Side-chain swaps in a minibinder against a BlaI/MecI family repressor

The starting design was an 80-residue minibinder that laid its first two helices across a mostly helical face of a bacterial transcriptional repressor of the BlaI/MecI family.

Target sequence: MSADTSQLSRRERQIMDVVYHRGGATATEVYDEMPDAPTRTAVRTFLRILEEKGYVEHKKLGREFVYRPTRPRGIEGRSALRHVLQTFFDGSLERAVGAYLHGPGAKPDARELKRIASLIREAKKQQQRPQHAGEPRVAPPKRGGAAPRQPTDLPHVEHA

Starting design: SKKEKEQEELEKKEAADLVEAMEQYENEPLSTQRRLVKNFAADVKNPKRIYEYLEEKEGVDPALKAKILKFIGEFIEENA

Co-folded model of the target and the binder:
């Protein structure tokens, strides 16, 4: 089952947003912070269903149940990551990774960099999976005089 | 009375919330849909009043309304 919240209803997603923002929330806190909140009855019902689905767990703290997410905020953030890529990096994962690795702040350690490199190698293998292993190769279509474009020197200069 | 009017408005909003929730749950397993309705019914002050408001509520898909009423009815019978 996918870990992102795109499989949740709109109300469930709104509730999870509050729970993630606070790092844990009572039903009252969810109700008070939801945009266009439904009735308190509906909020409590959705929190119970979300717990049954495994998205939150509760802990009694004083006299109230506090619901906390069962998954790290980062695991659910795939849609948010896509949005950041589109908004700030023109959909370019390369630009985003470059900004992260060369920017200020904490950097991944060597183990994490090795794991990332492995993920990239796996992704490259999947995109380059040979089609020739069981299929006859068709000759490339003839292109009148066009030289192959070389993307190895990508002209991503910001000025024309 | 003021308290009674406030309770009636709450129950109408609760019924509307339940319809909205069930519309969003169209693709959930039927057992999950039943559990949503029964959890909701257990948490309202008077599930029979919610049932009555839903029966008369306009603008609800008839098949959806029938399903919600069936599940609330099951809750009411189980707790009679």
């Amino acid at each position: 089952m996918s870990a992102d919240t795109s499989q949740l209803s709109r109300r469930e997603r709104q509730i999870m947003d509050v729970v993630y923002h606070r790092g844990g929330a009572t039903a009252t806190e969810v109700y008070d912070e939801m945009p266009d909140a439904p009735t308190r009855t509906a909020v409590r019902t959705f929190l119970r269903i979300l717990e049954e689905k495994g998205y939150v767990e509760h802990k009694k703290l004083g006299r109230e149940f506090v619901y906390r997410p069962t998954r790290p905020r980062g695991i659910e953030g795939r849609s948010a990551l896509r949005h950041v890529l589109q908004t700030f990096f023109d959909g370019s994962l390369e630009r985003a990774v470059g900004a992260y690795l060369h920017g200020p702040g904490a950097k991944p350690d060597a183990r994490e960099l090795k794991r990332i490199a492995s993920l990239i190698r796996e992704a490259k293998k999947q995109q380059q999976r040979p089609q020739h292993a069981g299929e006859p190769r068709v000759a490339p279509p003839k292109r009148g005089g066009a030289a192959p474009r070389q993307p190895t020197d990508l002209p991503h200069v910001e000025h024309a | 009375s003021k308290k009674e009017k406030e309770q009636e408005e709450l129950e109408k909003k609760e019924a509307a919330d339940l319809v909205e929730a069930m519309e969003q749950y169209e693709n959930e397993p039927l057992s999950t849909q039943r559990r949503l309705v029964k959890n909701f019914a257990a948490d309202v002050k008077n599930p029979k009043r919610i049932y009555e408001y839903l029966e008369e509520k306009e603008g609800v898909d008839p098949a959806l309304k029938a399903k919600i009423l069936k599940f609330i009815g099951e809750f009411i019978e189980e707790n009679a």

The structures and rankings described here all came from computation, and no affinity was measured.

The binder's first helix ran from the target's Pro38 and Thr39, past Phe46, to Ser9, Arg10, Arg11 and Glu12. Its second helix lay along the target helix that carries Thr41, Thr45, Arg48 and Glu52. Each mutant carried a single swap in the binder and was compared with the parent, meaning the best design up to that point.

The Glu28→Asp mutant ranked lower than the parent. Glu28, in the loop between the two binder helices, formed a salt bridge with the target's Lys53 but also lay near the like-charged Glu12. The shorter aspartate kept the bridge and escaped that neighbor, which would ordinarily be helpful, so the contacts did not account for the setback.

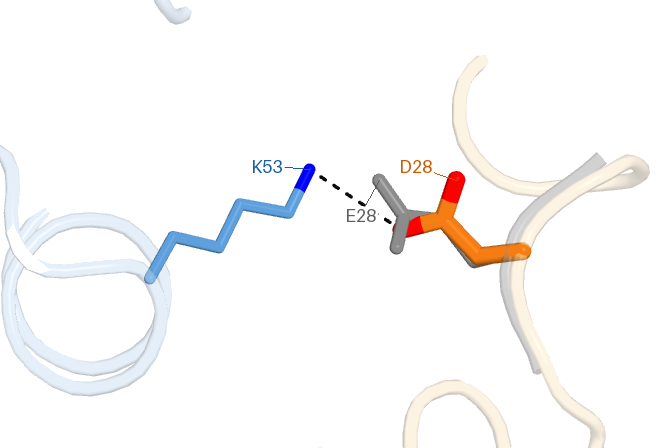
Glu28→Asp beside the target's Lys53, with the old binder laid onto the new pose, the old side chain in gray, the new one in orange and the target in blue. The close-ups each come from a single predicted structure, whose polar contacts are dashed; the description keeps to bonds found in a majority of the models.

Glu20→Tyr, in the first helix, came out far behind in the prediction. The glutamate had paired with the target's Arg11. With tyrosine there, the binder could not be placed reliably, so no new contacts could be read, though removing an acid from beside a pair of arginines was a plausible cause.

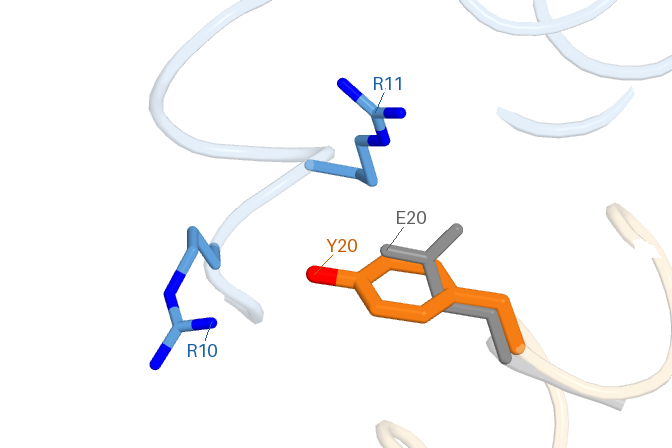
Glu20→Tyr with the target's Arg10 and Arg11.

In the second helix, Arg35→Gln was inferior by the score. Arg35 had rested against the target's Glu52 and formed a salt bridge with it, whereas glutamine only grazed that residue. Being shorter and neutral, it probably had neither the reach nor the charge for the job.

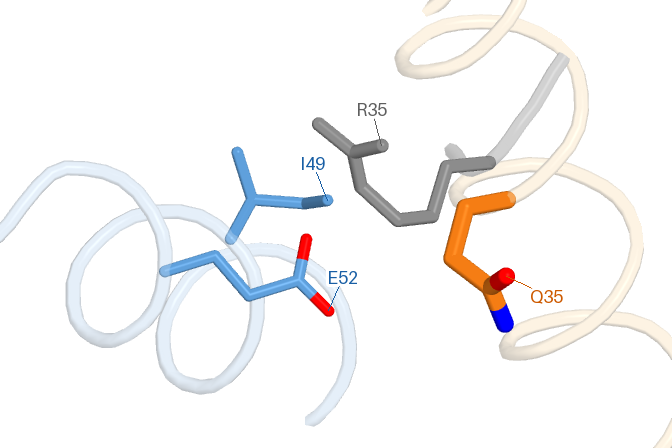
Arg35→Gln with the target's Ile49 and Glu52.

The Glu20→Leu mutant ranked far lower. The salt bridge to the target's Arg11 disappeared and leucine found no lasting contact, although the binder's Gln24 now leaned on that arginine. Since an aromatic and an aliphatic replacement had both fared badly, the negative charge seemed to be what mattered here.

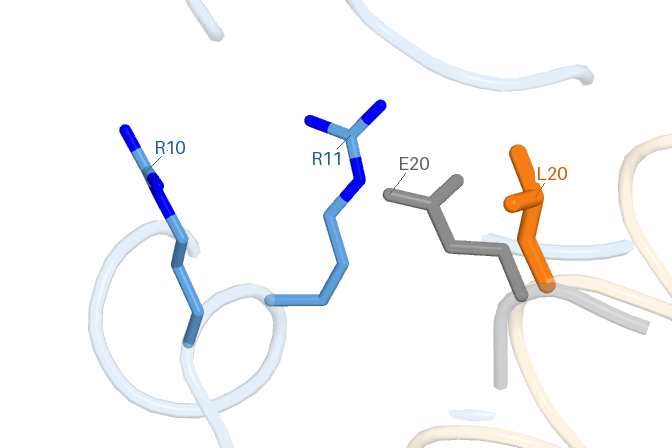
Glu20→Leu with the target's Arg10 and Arg11.

Leu36→His came out behind the parent in the prediction. This second-helix leucine had sat against the target's Thr45, while histidine lay against Arg48 and Ile49 instead. The binder's Val44 picked up contact with the target's Thr41, but the salt bridges from Glu28 to the target's Lys53 and from Asp43 to the target's Arg44 were lost. The rigid ring may have fitted awkwardly enough to disturb those pairs.

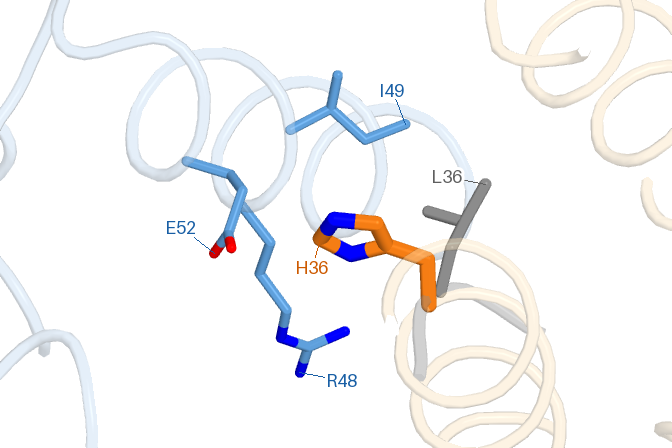
Leu36→His with the target's Arg48, Ile49 and Glu52, the old binder laid onto the new pose.

With Glu14→Met, the design ranked lower. From the first helix, Glu14 had touched the target's Thr39 and Thr41 and hydrogen-bonded to the latter. Methionine kept only the contact with Thr39. The binder's Asp43 moved against Thr41, but that apparently did not make up for the missing bond.

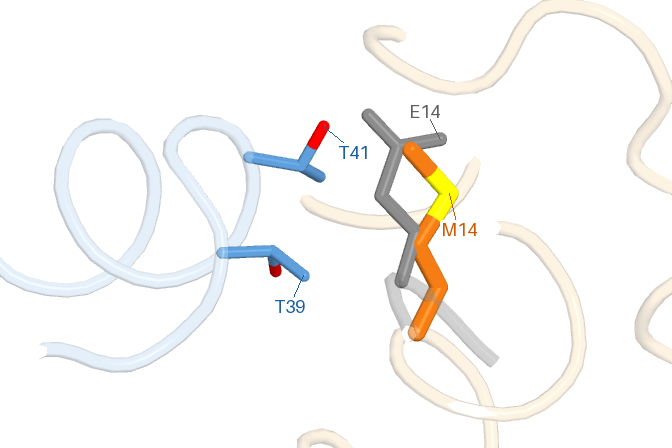
Glu14→Met with the target's Thr39 and Thr41.

Glu14→Gln was superior by the score and became the parent. Glutamine kept the contact with the target's Thr39 and the hydrogen bond to Thr41, and the binder's Asp43 now both touched Thr41 and hydrogen-bonded to it. A neutral amide may have let that aspartate share the threonine without meeting a second negative charge.

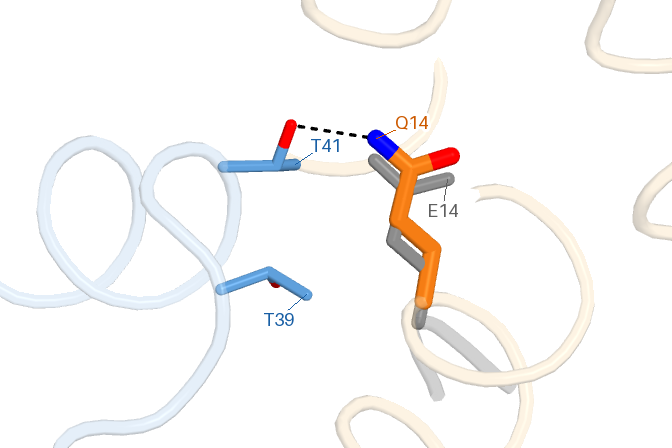
Glu14→Gln with the target's Thr39 and Thr41.

Gln14→Ala was far inferior by the score. Alanine could not bond to the target's Thr41 and scarcely reached Thr39. The binder's Gln24 also lost its packing on the target's Ser9, as did Phe40 on the target's Ala42. Taken together, the variants suggested that position 14 needed both length and a polar tip, preferably uncharged.

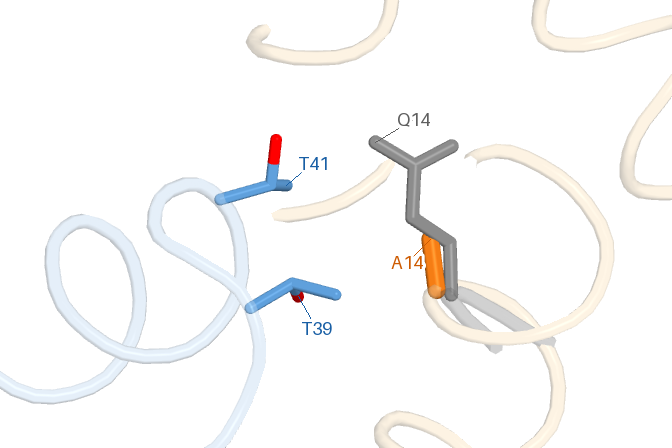
Gln14→Ala with the target's Thr39 and Thr41.

Further along the first helix, Gln24→Glu came out ahead in the prediction and was carried forward. The glutamine had hydrogen-bonded to the target's Ser9 and to the backbone of Arg11. Glutamate only brushed Ser9, Arg10 and Arg11, while the binder's Tyr25 gained contact with the target's Phe46. The direct contacts hardly explained an improvement, but attraction to the two arginines, which needs no close touch, may have contributed.

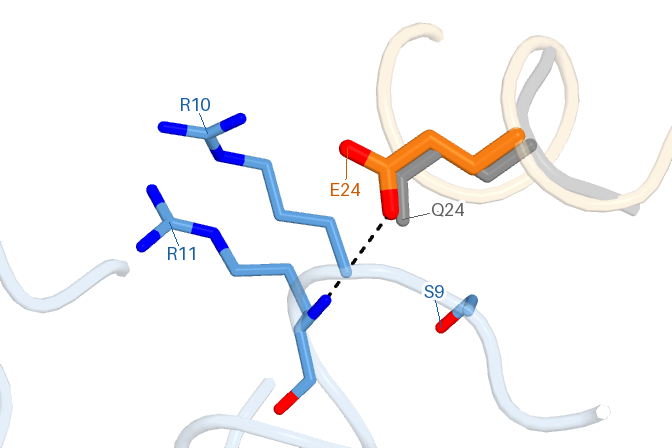
Gln24→Glu with the target's Ser9, Arg10 and Arg11.

The Val44→Phe mutant ranked lower. This valine, in the loop after the second helix, had been at the very edge of contact with the target's Thr41, and phenylalanine found no stable partner. Elsewhere, the binder's Asn39 and Asp43 gained polar links to the target's Arg48, and Tyr25 bonded to the target's Lys53. However, Tyr25 left the target's Phe46 and Glu28 lost its salt bridge, so the ring seems to have rearranged the interface without joining it.

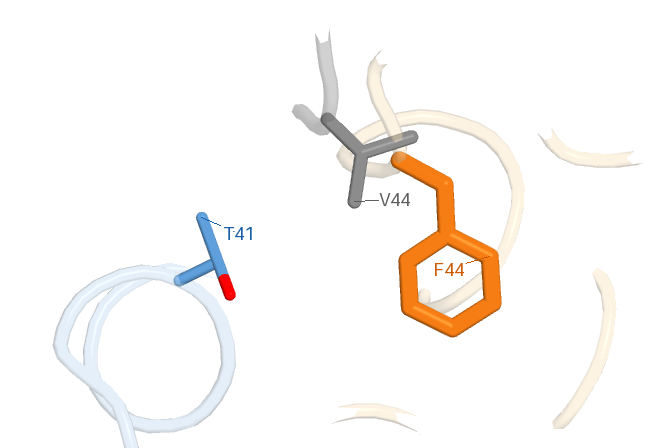
Val44→Phe with the target's Thr41.

Glu24→Met came out far behind in the prediction. Methionine actually lay more closely against the target's Ser9 and Arg11 than glutamate had. It offered neither a charge nor good hydrogen bonding, though, and this polar, basic patch appeared to value those above packing.

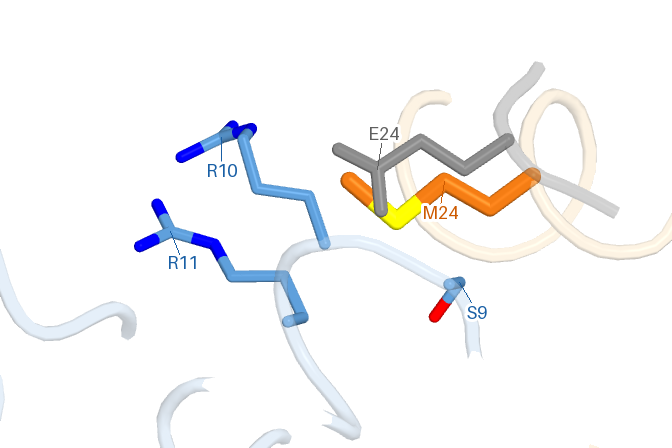
Glu24→Met with the target's Ser9, Arg10 and Arg11.

Leu36→Thr ranked about level with the parent, and leucine stayed. By now the leucine touched both Thr45 and Ile49 of the target, and the smaller threonine only skimmed them. Meanwhile the binder's Thr32 settled against Ile49, and Glu24 bonded to the backbone of the target's Arg11. Those gains may have offset the loss, leaving a smaller residue better tolerated here than histidine had been.

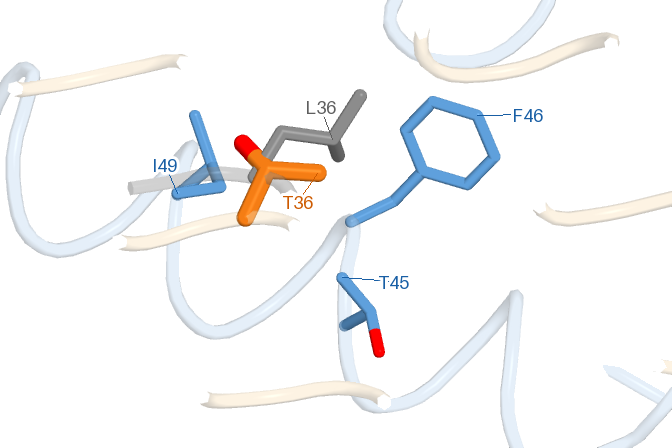
Leu36→Thr with the target's Thr45, Phe46 and Ile49.

At the end of the second helix, Asp43→Pro was far inferior by the score. The aspartate had hydrogen-bonded to the target's Thr41 and formed a salt bridge with Arg44. Proline did neither and retained only a faint touch on Thr41. Lacking a backbone NH, it may also have strained the helix, and this swap could not separate the two effects.

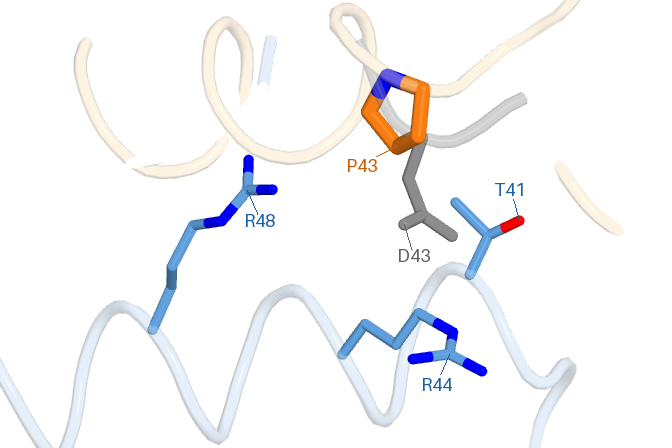
Asp43→Pro with the target's Thr41, Arg44 and Arg48.

The Tyr25→Leu mutant ranked far lower. From the first helix, the tyrosine had contacted the target's Ser9, Glu12 and Phe46 and hydrogen-bonded to Glu12. Leucine rested on the target's Ile49 instead, and the whole binder shifted. Asp43 gained a salt bridge to the target's Arg48, but the binder lost packing at Asp17 and Phe40 and the salt bridge at Glu28. The ring and its hydroxyl had probably helped to fix the binder's position.

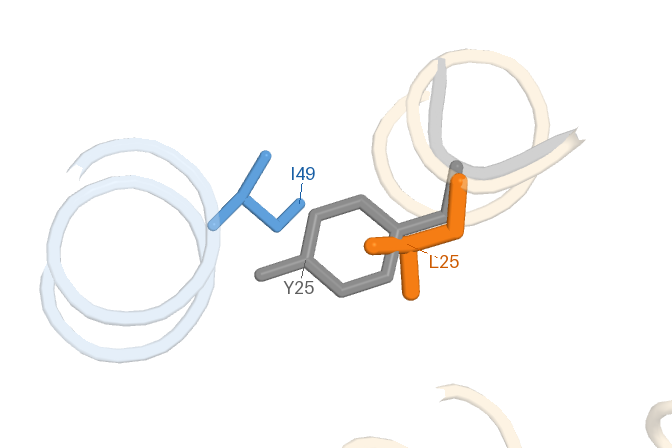
Tyr25→Leu with the target's Ile49, the old binder laid onto the new pose.

Asn39→Tyr, in the second helix, ranked higher and became the new parent. Asparagine had touched the target's Arg48 and hydrogen-bonded to Glu52. Tyrosine preserved both interactions and spread its packing to Ile49 and Glu52, although the binder's Phe40 lost contact with the target's Thr45. The likely advantage was a broad ring that covered more of the target helix while still presenting a polar tip.

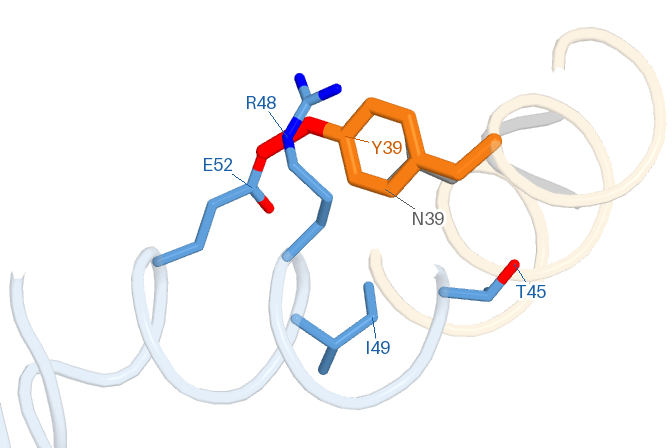
Asn39→Tyr with the target's Thr45, Arg48, Ile49 and Glu52.

Ser31→Glu was essentially tied with the parent by the score and was not kept. Neither side chain at this second-helix position made a persistent contact with the target, so the added charge presumably had little to act on.

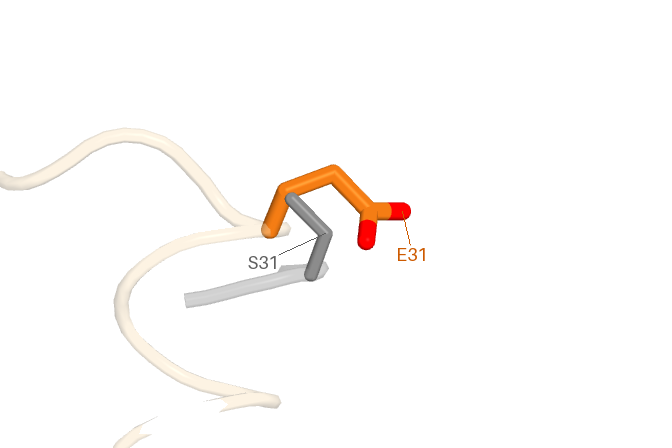
Ser31→Glu, with no target residue close enough to be drawn.

Asp17→Glu came out behind in the prediction. In the first helix, Asp17 had nestled against the target's Pro38, Thr39 and Ala42, hydrogen-bonding to both the backbone and side chain of Thr39. Glutamate kept those bonds but lost Ala42. The binder's Lys13 gained contacts with the target's Ala37 and Thr39, while Leu36 came away from the target's Ile49. The extra methylene probably made for a poorer fit in a spot sized for aspartate.

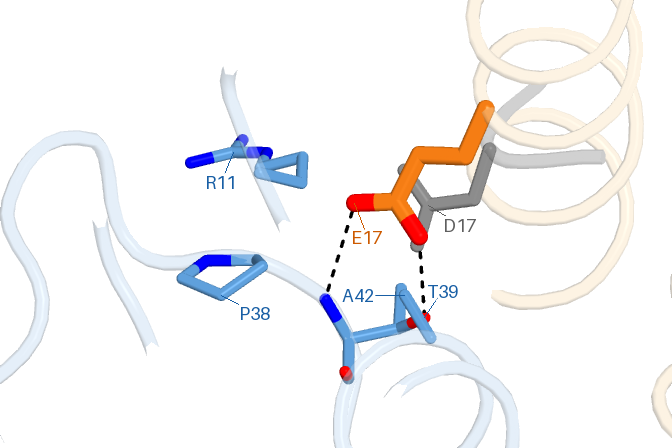
Asp17→Glu with the target's Arg11, Pro38, Thr39 and Ala42.

The best design overall carried Glu14→Gln, Gln24→Glu and Asn39→Tyr. It ranked far higher than the starting design, and its interface was predicted with confidence. In that model Glu24 formed a salt bridge with the target's Arg10, and Glu20 paired with both Arg10 and Arg11.

Final design: SKKEKEQEELEKKQAADLVEAMEEYENEPLSTQRRLVKYFAADVKNPKRIYEYLEEKEGVDPALKAKILKFIGEFIEENA

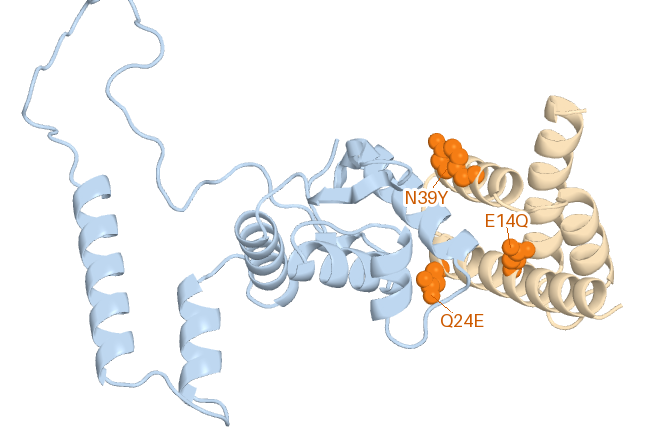
The whole final complex, with the target in pale blue, the binder in pale orange and the side chains that differ from the start as orange spheres.

For this target, the predictions favored acids at binder positions 20 and 24, facing Arg10 and Arg11. Around the target's Thr39 and Thr41 they favored precise hydrogen bonding, from a neutral glutamine at 14, a short aspartate at 17 and an aspartate at 43 that also reached the target's Arg44. Tyrosines suited binder positions 25 and 39, each covering nonpolar surface while bonding to a target glutamate, Glu12 and Glu52 respectively. Arginine at 35 and glutamate at 28 supplied salt bridges to the target's Glu52 and Lys53, and position 36 accepted leucine or threonine.

The predictions argued against hydrophobic replacements at binder positions 14, 20 and 24, leucine at 25, histidine at 36, proline at 43 and phenylalanine at 44. They also disfavored changing the length of the acids at 17 and 28, even with the charge preserved.